# A nanobody against the helical face of an Nlp family regulator

The surface covered by the binder lay across helices from the early and late parts of the target chain, together with the loops beside them. It mixed nonpolar alanine, isoleucine and leucine with polar serine, threonine and glutamine and a few charged side chains. The target was an Nlp family transcriptional regulator from Pseudomonadota, possibly a single domain of it.

Target sequence: MRVDRVRHEQIKCALRIAGTNFSNVAAELGIKPSSVSEVSLGTSRSRRVEHALATALSTPVETLFADRYGDQNDLET

The binder was a nanobody of 123 residues, with the variable loops CDR1, CDR2 and CDR3 set on a supporting framework.

Starting sequence: EVQLVESGGRLVRTGGSLRLSCAASGFTLSDHNFGWFRQAPGKEREVVAAIRRTGPTTTHASFVKGRFTISRDNAKNTVYLQMNSLKPEDTAVYYCAAYHVPEGKSGDIKVYWGQGTQVTVSS

A model of the two together, with the target as the first chain:
Amino acid sequence: MRVDRVRHEQIKCALRIAGTNFSNVAAELGIKPSSVSEVSLGTSRSRRVEHALATALSTPVETLFADRYGDQNDLET
Amino acid sequence: EVQLVESGGRLVRTGGSLRLSCAASGFTLSDHNFGWFRQAPGKEREVVAAIRRTGPTTTHASFVKGRFTISRDNAKNTVYLQMNSLKPEDTAVYYCAAYHVPEGKSGDIKVYWGQGTQVTVSS
């Protein structure tokens, strides 16, 4: 599992363009904003959070997190 | 080669209307989500309105309260912000921004910003 600060900053910016933010995503899931930020950055994994971020950005989760999902070789939970 | 170019900003009187345009080149508008932002002197840039890549879904900040409407014309590759009932506090540089998530191993997000267009609303 790798930290990707570039993608993390891009996700933050894209959420703003989509009219939302980490805090809104976190509120929908009933968790802390820091938990969403950690999953975005890559210091933590959560399928719930990853799907929520992808939904907020109107993109498939396997497209947003291609290194974590999709047709890649990694095992995903 | 990818560019967003805003236009239409000018001086208007309180209560007036403007339509801002954001012309996109180097990509297809229907593949991207778009937002309008504004930044007044000494303030942080804030989202004004957003429109999704798919569907008719739009969002607007509460401070515009039905005065502004975001729209797009995919045939012209252009996004618009219709601004009505303008107030002096709407004075700002207005930016359009776009993003999409291209297919790829890292899922790189591409974010693009225009250079901005000045809107000034006089008393």

All structures and binding outcomes here came from prediction, and none was measured. Residues are numbered sequentially along each chain, not by an antibody scheme. Each mutant was made from, and compared with, the best design so far, called the working design.

## CDR3 and the end of CDR1

Val101Thr, in the binder's CDR3, made predicted binding about the same, and it was not kept. Threonine has nearly the shape of valine, with a hydroxyl in place of a methyl group. Neither the starting design nor the mutant could be placed on the target with confidence, so there were no contacts to compare.

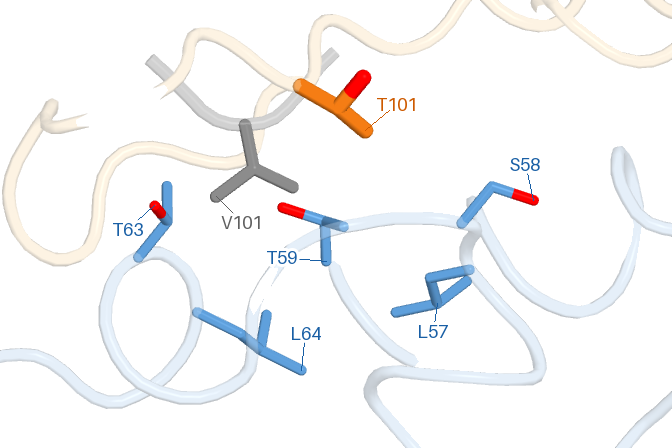
Val101Thr with target Leu57, Ser58, Thr59, Thr63 and Leu64, showing the old side chain in gray, the new one in orange and the target's residues in blue. Dashes in these pictures mark polar contacts in a single prediction; the discussion ignores those that don't recur across predictions.

The computed verdict on Tyr99Glu, also in CDR3, was that it weakened binding. The replacement traded a broad aromatic ring for a smaller, negatively charged group. Losing nonpolar surface may have mattered, but the complex was uncertain both before and after.

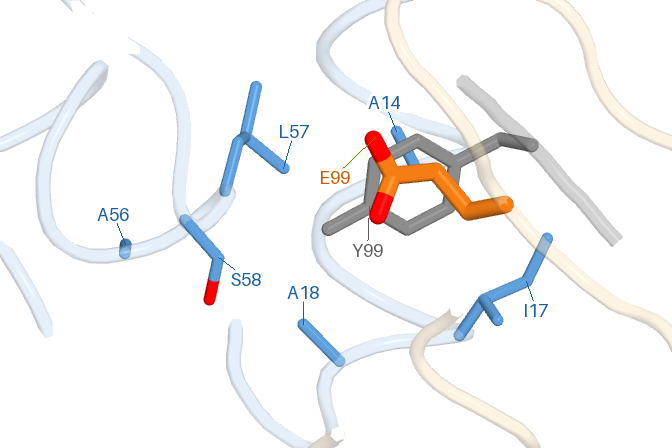
Tyr99Glu with target Ala14, Ile17, Ala18, Ala56, Leu57 and Ser58.

Put simply, Phe34Tyr/Tyr99Trp made the modelled binder stick less tightly. Both positions stayed aromatic, with CDR1 gaining a hydroxyl and CDR3 a larger ring system. No reliable binding arrangement emerged, and the loss could not be assigned to either replacement.

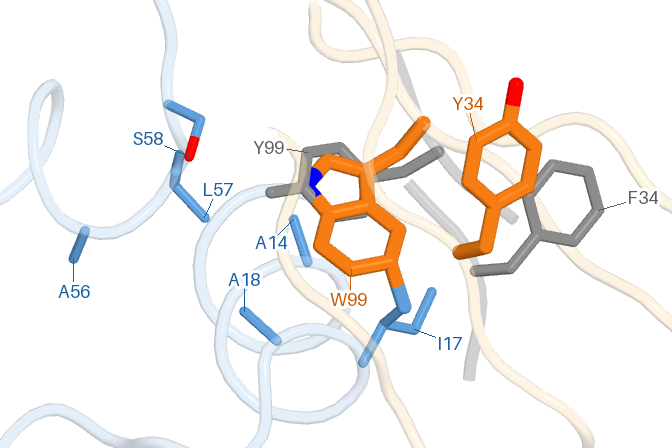
Phe34Tyr/Tyr99Trp with target Ala14, Ile17, Ala18 and Ala56 through Ser58.

The Gly35Trp mutant, altered in CDR1, was expected to bind more weakly than the working design. Putting the largest side chain where there had been none may have crowded its neighbors, though the placement was too doubtful to show this. The starting sequence remained the working design.

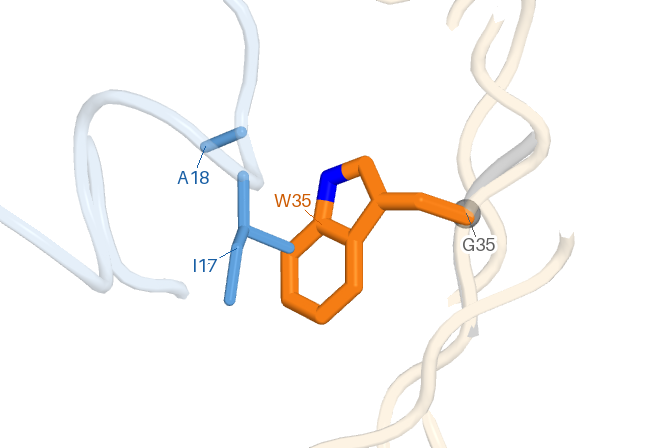
Gly35Trp with target Ile17 and Ala18, the old binder laid onto the new pose.

## CDR3 and CDR2 across the target surface

Introducing His100Glu/Ser106Gly into CDR3 raised predicted binding greatly, and this mutant became the working design. The nanobody now took a well-defined position on the target. The backbone of its Gly106 formed a hydrogen bond to target Arg7, while its Glu100 made no consistent contact with the target.

Glycine can adopt backbone angles that are unfavorable for serine, so it may have let the loop turn toward the target. Glutamate might also have influenced the loop's shape without touching the target. Because the replacements arrived together, neither could be given the credit.

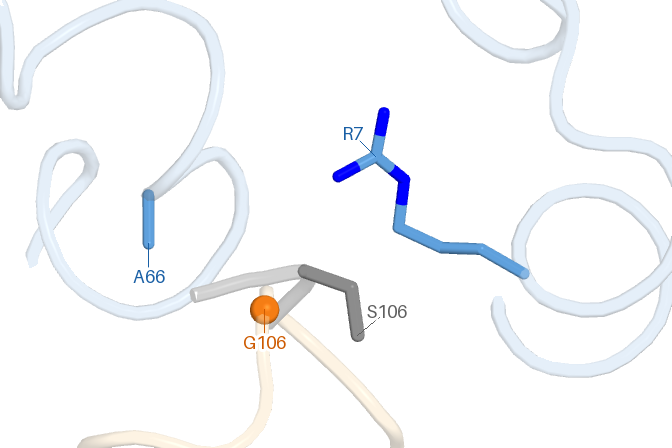
Ser106Gly with target Arg7 and Ala66.

Arg53Ser/Ile109Gln made predicted binding far weaker. In the working design, Arg53 of CDR2 rested against target Ser58. Ile109 of CDR3 nestled against target Gln10, Ile11 and Leu64, and its backbone formed a hydrogen bond to that same glutamine. The mutant no longer had a dependable placement. Shortening the arginine, or putting a polar amide beside nonpolar side chains, could each have been responsible.

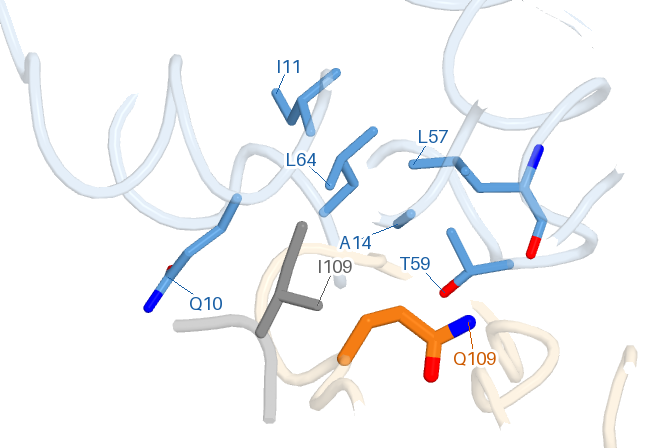
Ile109Gln with target Gln10, Ile11, Ala14, Leu57, Thr59 and Leu64, the mutant laid onto the earlier design's pose.

## Around target Ile17

The prediction for Ala97Val, at the base of CDR3, was that it weakened binding severely. The alanine's methyl group had lain directly against target Ile17, whereas the valine mutant gave no trustworthy complex. The likely reason was lack of room, since extra nonpolar bulk helps only where there is space to receive it.

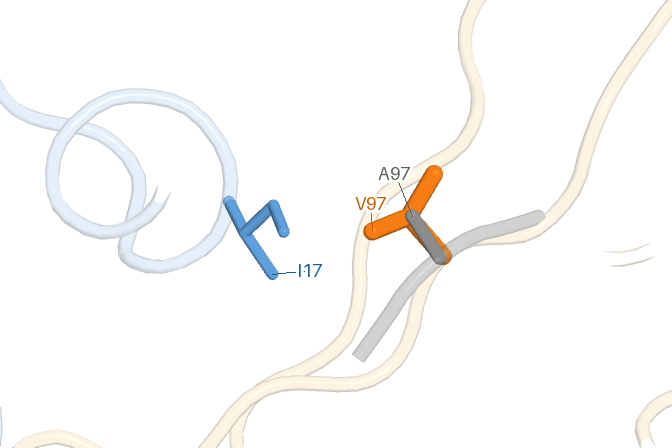
Ala97Val with target Ile17, the mutant laid onto the earlier design's pose.

In plain terms, Ala50Ile in CDR2 made the modelled binder hold on far less tightly. The alanine had only grazed target Arg16, Ile17, Ala18 and Gly19. Isoleucine made firmer contact with target Ile17, and elsewhere binder Ile109 reached target Ala14 and binder Val111 reached target Gln10.

Those gains came with costs. Binder Asn33 lost its contact with target Ala18, and binder Arg52 lost its hydrogen bonds to target Ser58 and the backbone of target Ala56. Binder Asp108 also came close to target Asp4, bringing negative charges together. The larger side chain probably nudged the binder out of register, so that a local gain was paid for across the interface.

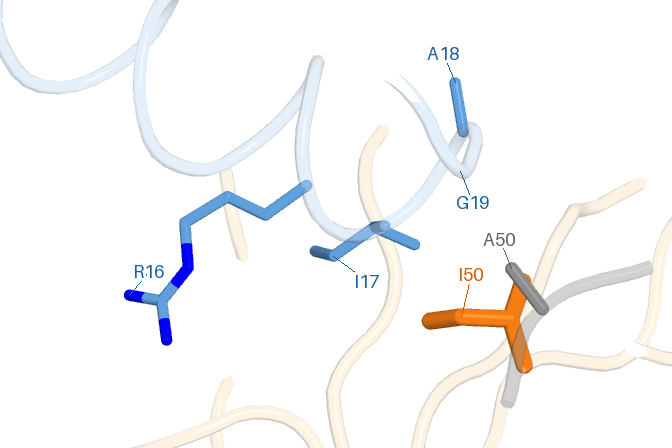
Ala50Ile with target Arg16, Ile17, Ala18 and Gly19.

The Phe34Asp/Gly35Glu mutant was expected to bind far more weakly than the working design. Both original CDR1 residues had just brushed target Ile17, and after the change the binding arrangement became uncertain. Adjacent carboxylates would be poor neighbors for an isoleucine, and removing the phenylalanine may also have disturbed the nanobody's own core. These effects could not be separated.

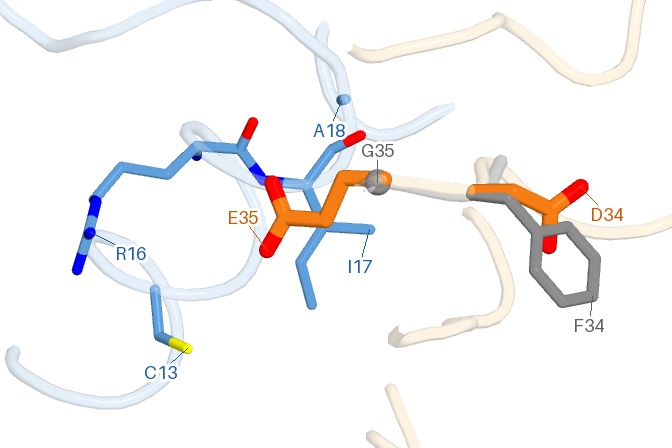
Phe34Asp/Gly35Glu with target Cys13, Arg16, Ile17 and Ala18, the mutant laid onto the earlier design's pose.

## The CDR3 valines and the target helices

Introducing Val101Arg lowered predicted binding sharply. The valine had sat against target Thr59, Thr63 and Leu64, and the arginine mutant could not be placed reliably. A long, charged side chain presumably fitted badly among these methyl-bearing residues. The earlier neutral result with threonine was consistent with a preference for compact shapes, although it came from a design with no settled interface to lose.

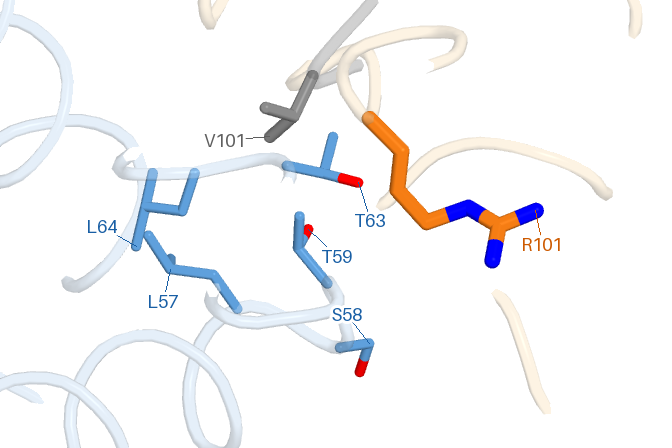
Val101Arg with target Leu57, Ser58, Thr59, Thr63 and Leu64.

Val111Ile made predicted binding stronger, and it was carried into the working design. Valine had lain against target Cys13, and isoleucine kept that contact while extending to target Ala14. The added carbon probably filled a little spare room along the helix without changing the side chain's branched, nonpolar character.

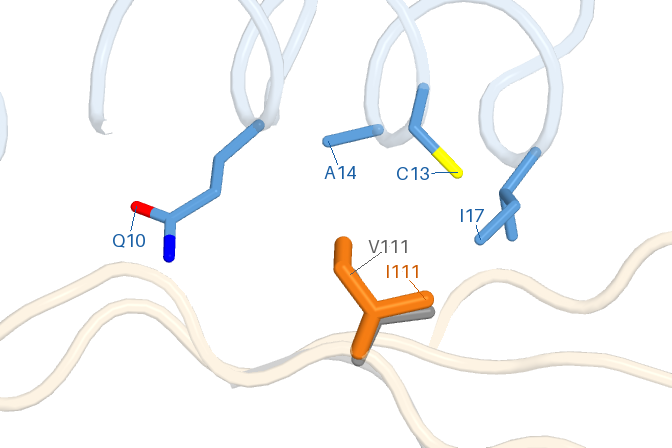
Val111Ile with target Gln10, Cys13, Ala14 and Ile17.

## Around target Leu57 and Ser58

The computed verdict on Asn33Ile, in CDR1, was that it weakened binding greatly. The asparagine had leaned on target Ala18 and formed a hydrogen bond to target Ser58. With isoleucine, no convincing complex remained. The side chains are of broadly similar size, but that of isoleucine cannot form hydrogen bonds, which suggested that the amide mattered here.

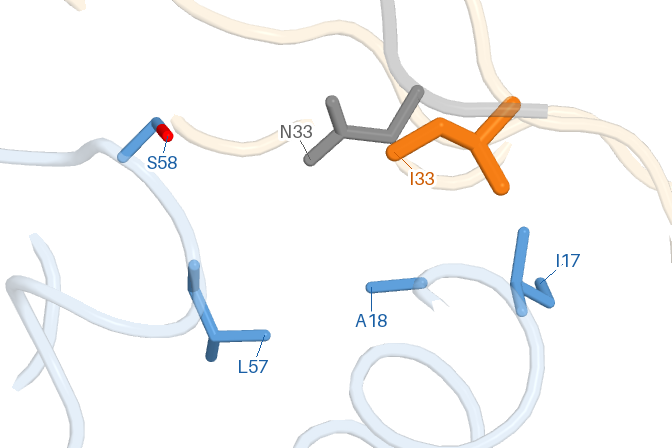
Asn33Ile with target Ile17, Ala18, Leu57 and Ser58.

Put simply, Tyr99Arg made the modelled binder stick much less tightly. The tyrosine had bridged separate stretches of the target, touching Ala14, Ile17 and Ala18 on one side and Leu57 on the other, with a hydrogen bond to the backbone of that leucine. Arginine preserved the contact and the hydrogen bond with target Leu57 but gave up the rest.

The binder also shifted on the target. Its Ala50 now pressed on target Ile17, and its Gly107 backbone formed a hydrogen bond to target Thr59. Meanwhile, binder Asn33 and Arg52 lost their hydrogen bonds to target Ser58, and the latter also let go of the backbone of target Ala56. A hydrogen bond from position 99 was apparently not enough without the ring to seat it.

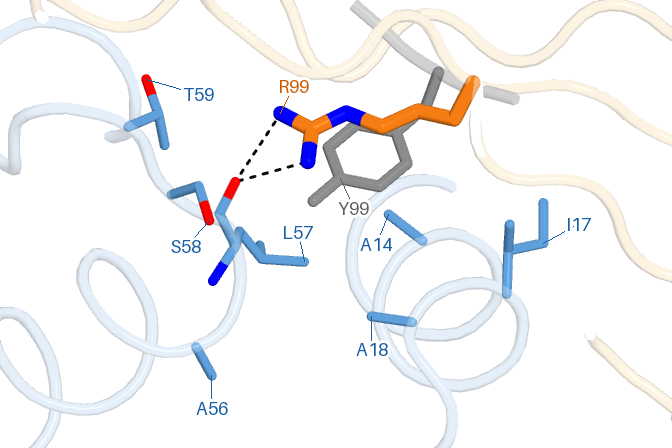
Tyr99Arg with target Ala14, Ile17, Ala18 and Ala56 through Thr59.

The Arg52Tyr mutant, altered in CDR2, was predicted to bind far more weakly than the working design. The arginine had formed hydrogen bonds to target Ser58 and to the backbones of target Ala18 and Ala56, and without it the binder's position became doubtful. A guanidinium group can donate hydrogen bonds in several directions at once, which a hydroxyl on a rigid ring probably could not reproduce.

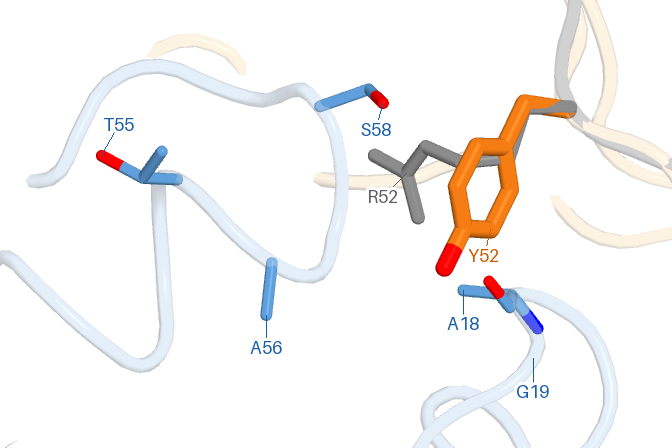
Arg52Tyr with target Ala18, Gly19, Thr55, Ala56 and Ser58, the mutant laid onto the earlier design's pose.

## Along the CDR3 loop

Introducing Ile109Val lowered predicted binding steeply. The isoleucine had fitted against target Gln10, Ile11 and Leu64, and the valine mutant lacked a reliable placement. Valine could in principle make the same backbone hydrogen bond to target Gln10, so its shorter reach was the likelier problem. This sensitivity suggested that Ile109Gln had contributed to the earlier loss, though it did not clear Arg53Ser.

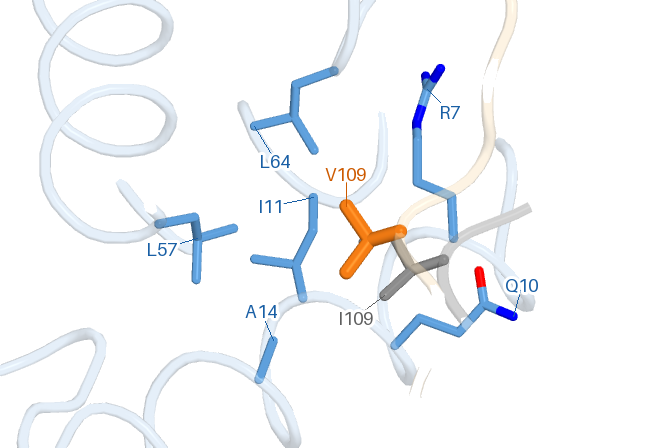
Ile109Val with target Arg7, Gln10, Ile11, Ala14, Leu57 and Leu64.

The prediction for Pro102Lys was that it strengthened binding, and it joined the working design. Proline and lysine each made only glancing contact with target Thr63, so the contacts did not explain the gain. Releasing proline's constraint on the loop backbone was one possibility.

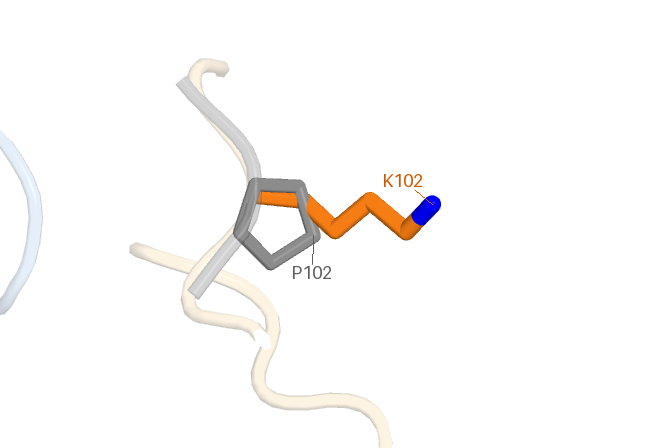
Pro102Lys, with no target residue close enough to be drawn.

In short, Tyr99Phe made the modelled binder grip the target far less tightly. Phenylalanine kept the ring's contacts with target Ala14, Ile17, Ala18 and Leu57, but without the hydroxyl it lost the hydrogen bond to that leucine's backbone. The hydrogen bond from binder Asn33 to target Ser58 disappeared too. Together with the arginine mutant, this implied that position 99 needed both ring and hydroxyl, a reading that also fitted the early mutants carrying glutamate or tryptophan.

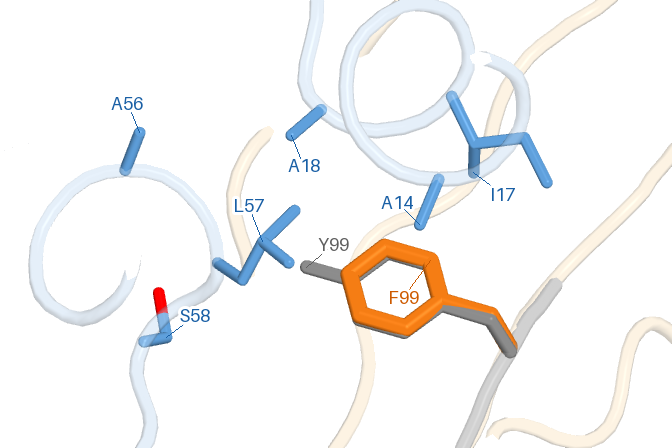
Tyr99Phe with target Ala14, Ile17, Ala18, Ala56, Leu57 and Ser58.

## The whole interface

The best design overall carried His100Glu/Pro102Lys/Ser106Gly/Val111Ile, all in CDR3. It was predicted to bind far better than the starting design, and its interface was modelled with confidence.

Final sequence: EVQLVESGGRLVRTGGSLRLSCAASGFTLSDHNFGWFRQAPGKEREVVAAIRRTGPTTTHASFVKGRFTISRDNAKNTVYLQMNSLKPEDTAVYYCAAYEVKEGKGGDIKIYWGQGTQVTVSS

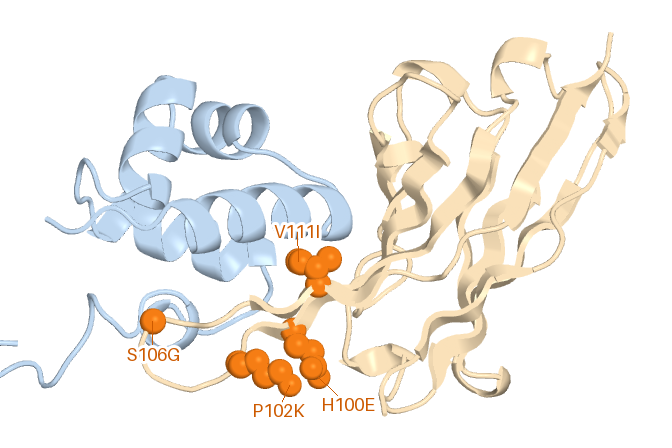
The whole final complex, with the target in pale blue, the binder in pale orange and the side chains that differ from the start as orange spheres.

The predictions favored a binder that covered the target's helices with closely sized nonpolar side chains. That meant a small Ala97 against target Ile17, a compact Val101 against target Thr59, Thr63 and Leu64, the full reach of Ile109 against target Gln10, Ile11 and Leu64, and Ile111 against target Cys13, Ala14 and, in the final model, Ile17. Binder Phe37, Val47, Thr59 and Trp113 added contacts along the target from Cys13 to Gly19, but they were never varied.

Around target Ala56, Leu57 and Ser58, the predictions favored specific hydrogen-bonding groups on the binder: the amide of Asn33, the guanidinium of Arg52 and the hydroxyl-bearing ring of Tyr99. They also favored Glu100 and Gly106 as a pair, with the glycine backbone meeting target Arg7, and Lys102 over proline.

The changes to avoid were extra bulk at binder positions 35, 50 and 97, charged replacements at 99 or 101 or at 34 and 35 together, and a shorter side chain at 109. Every mutant seen to lose a hydrogen bond to target Ser58 was predicted to bind far more weakly, even when it gained contacts elsewhere.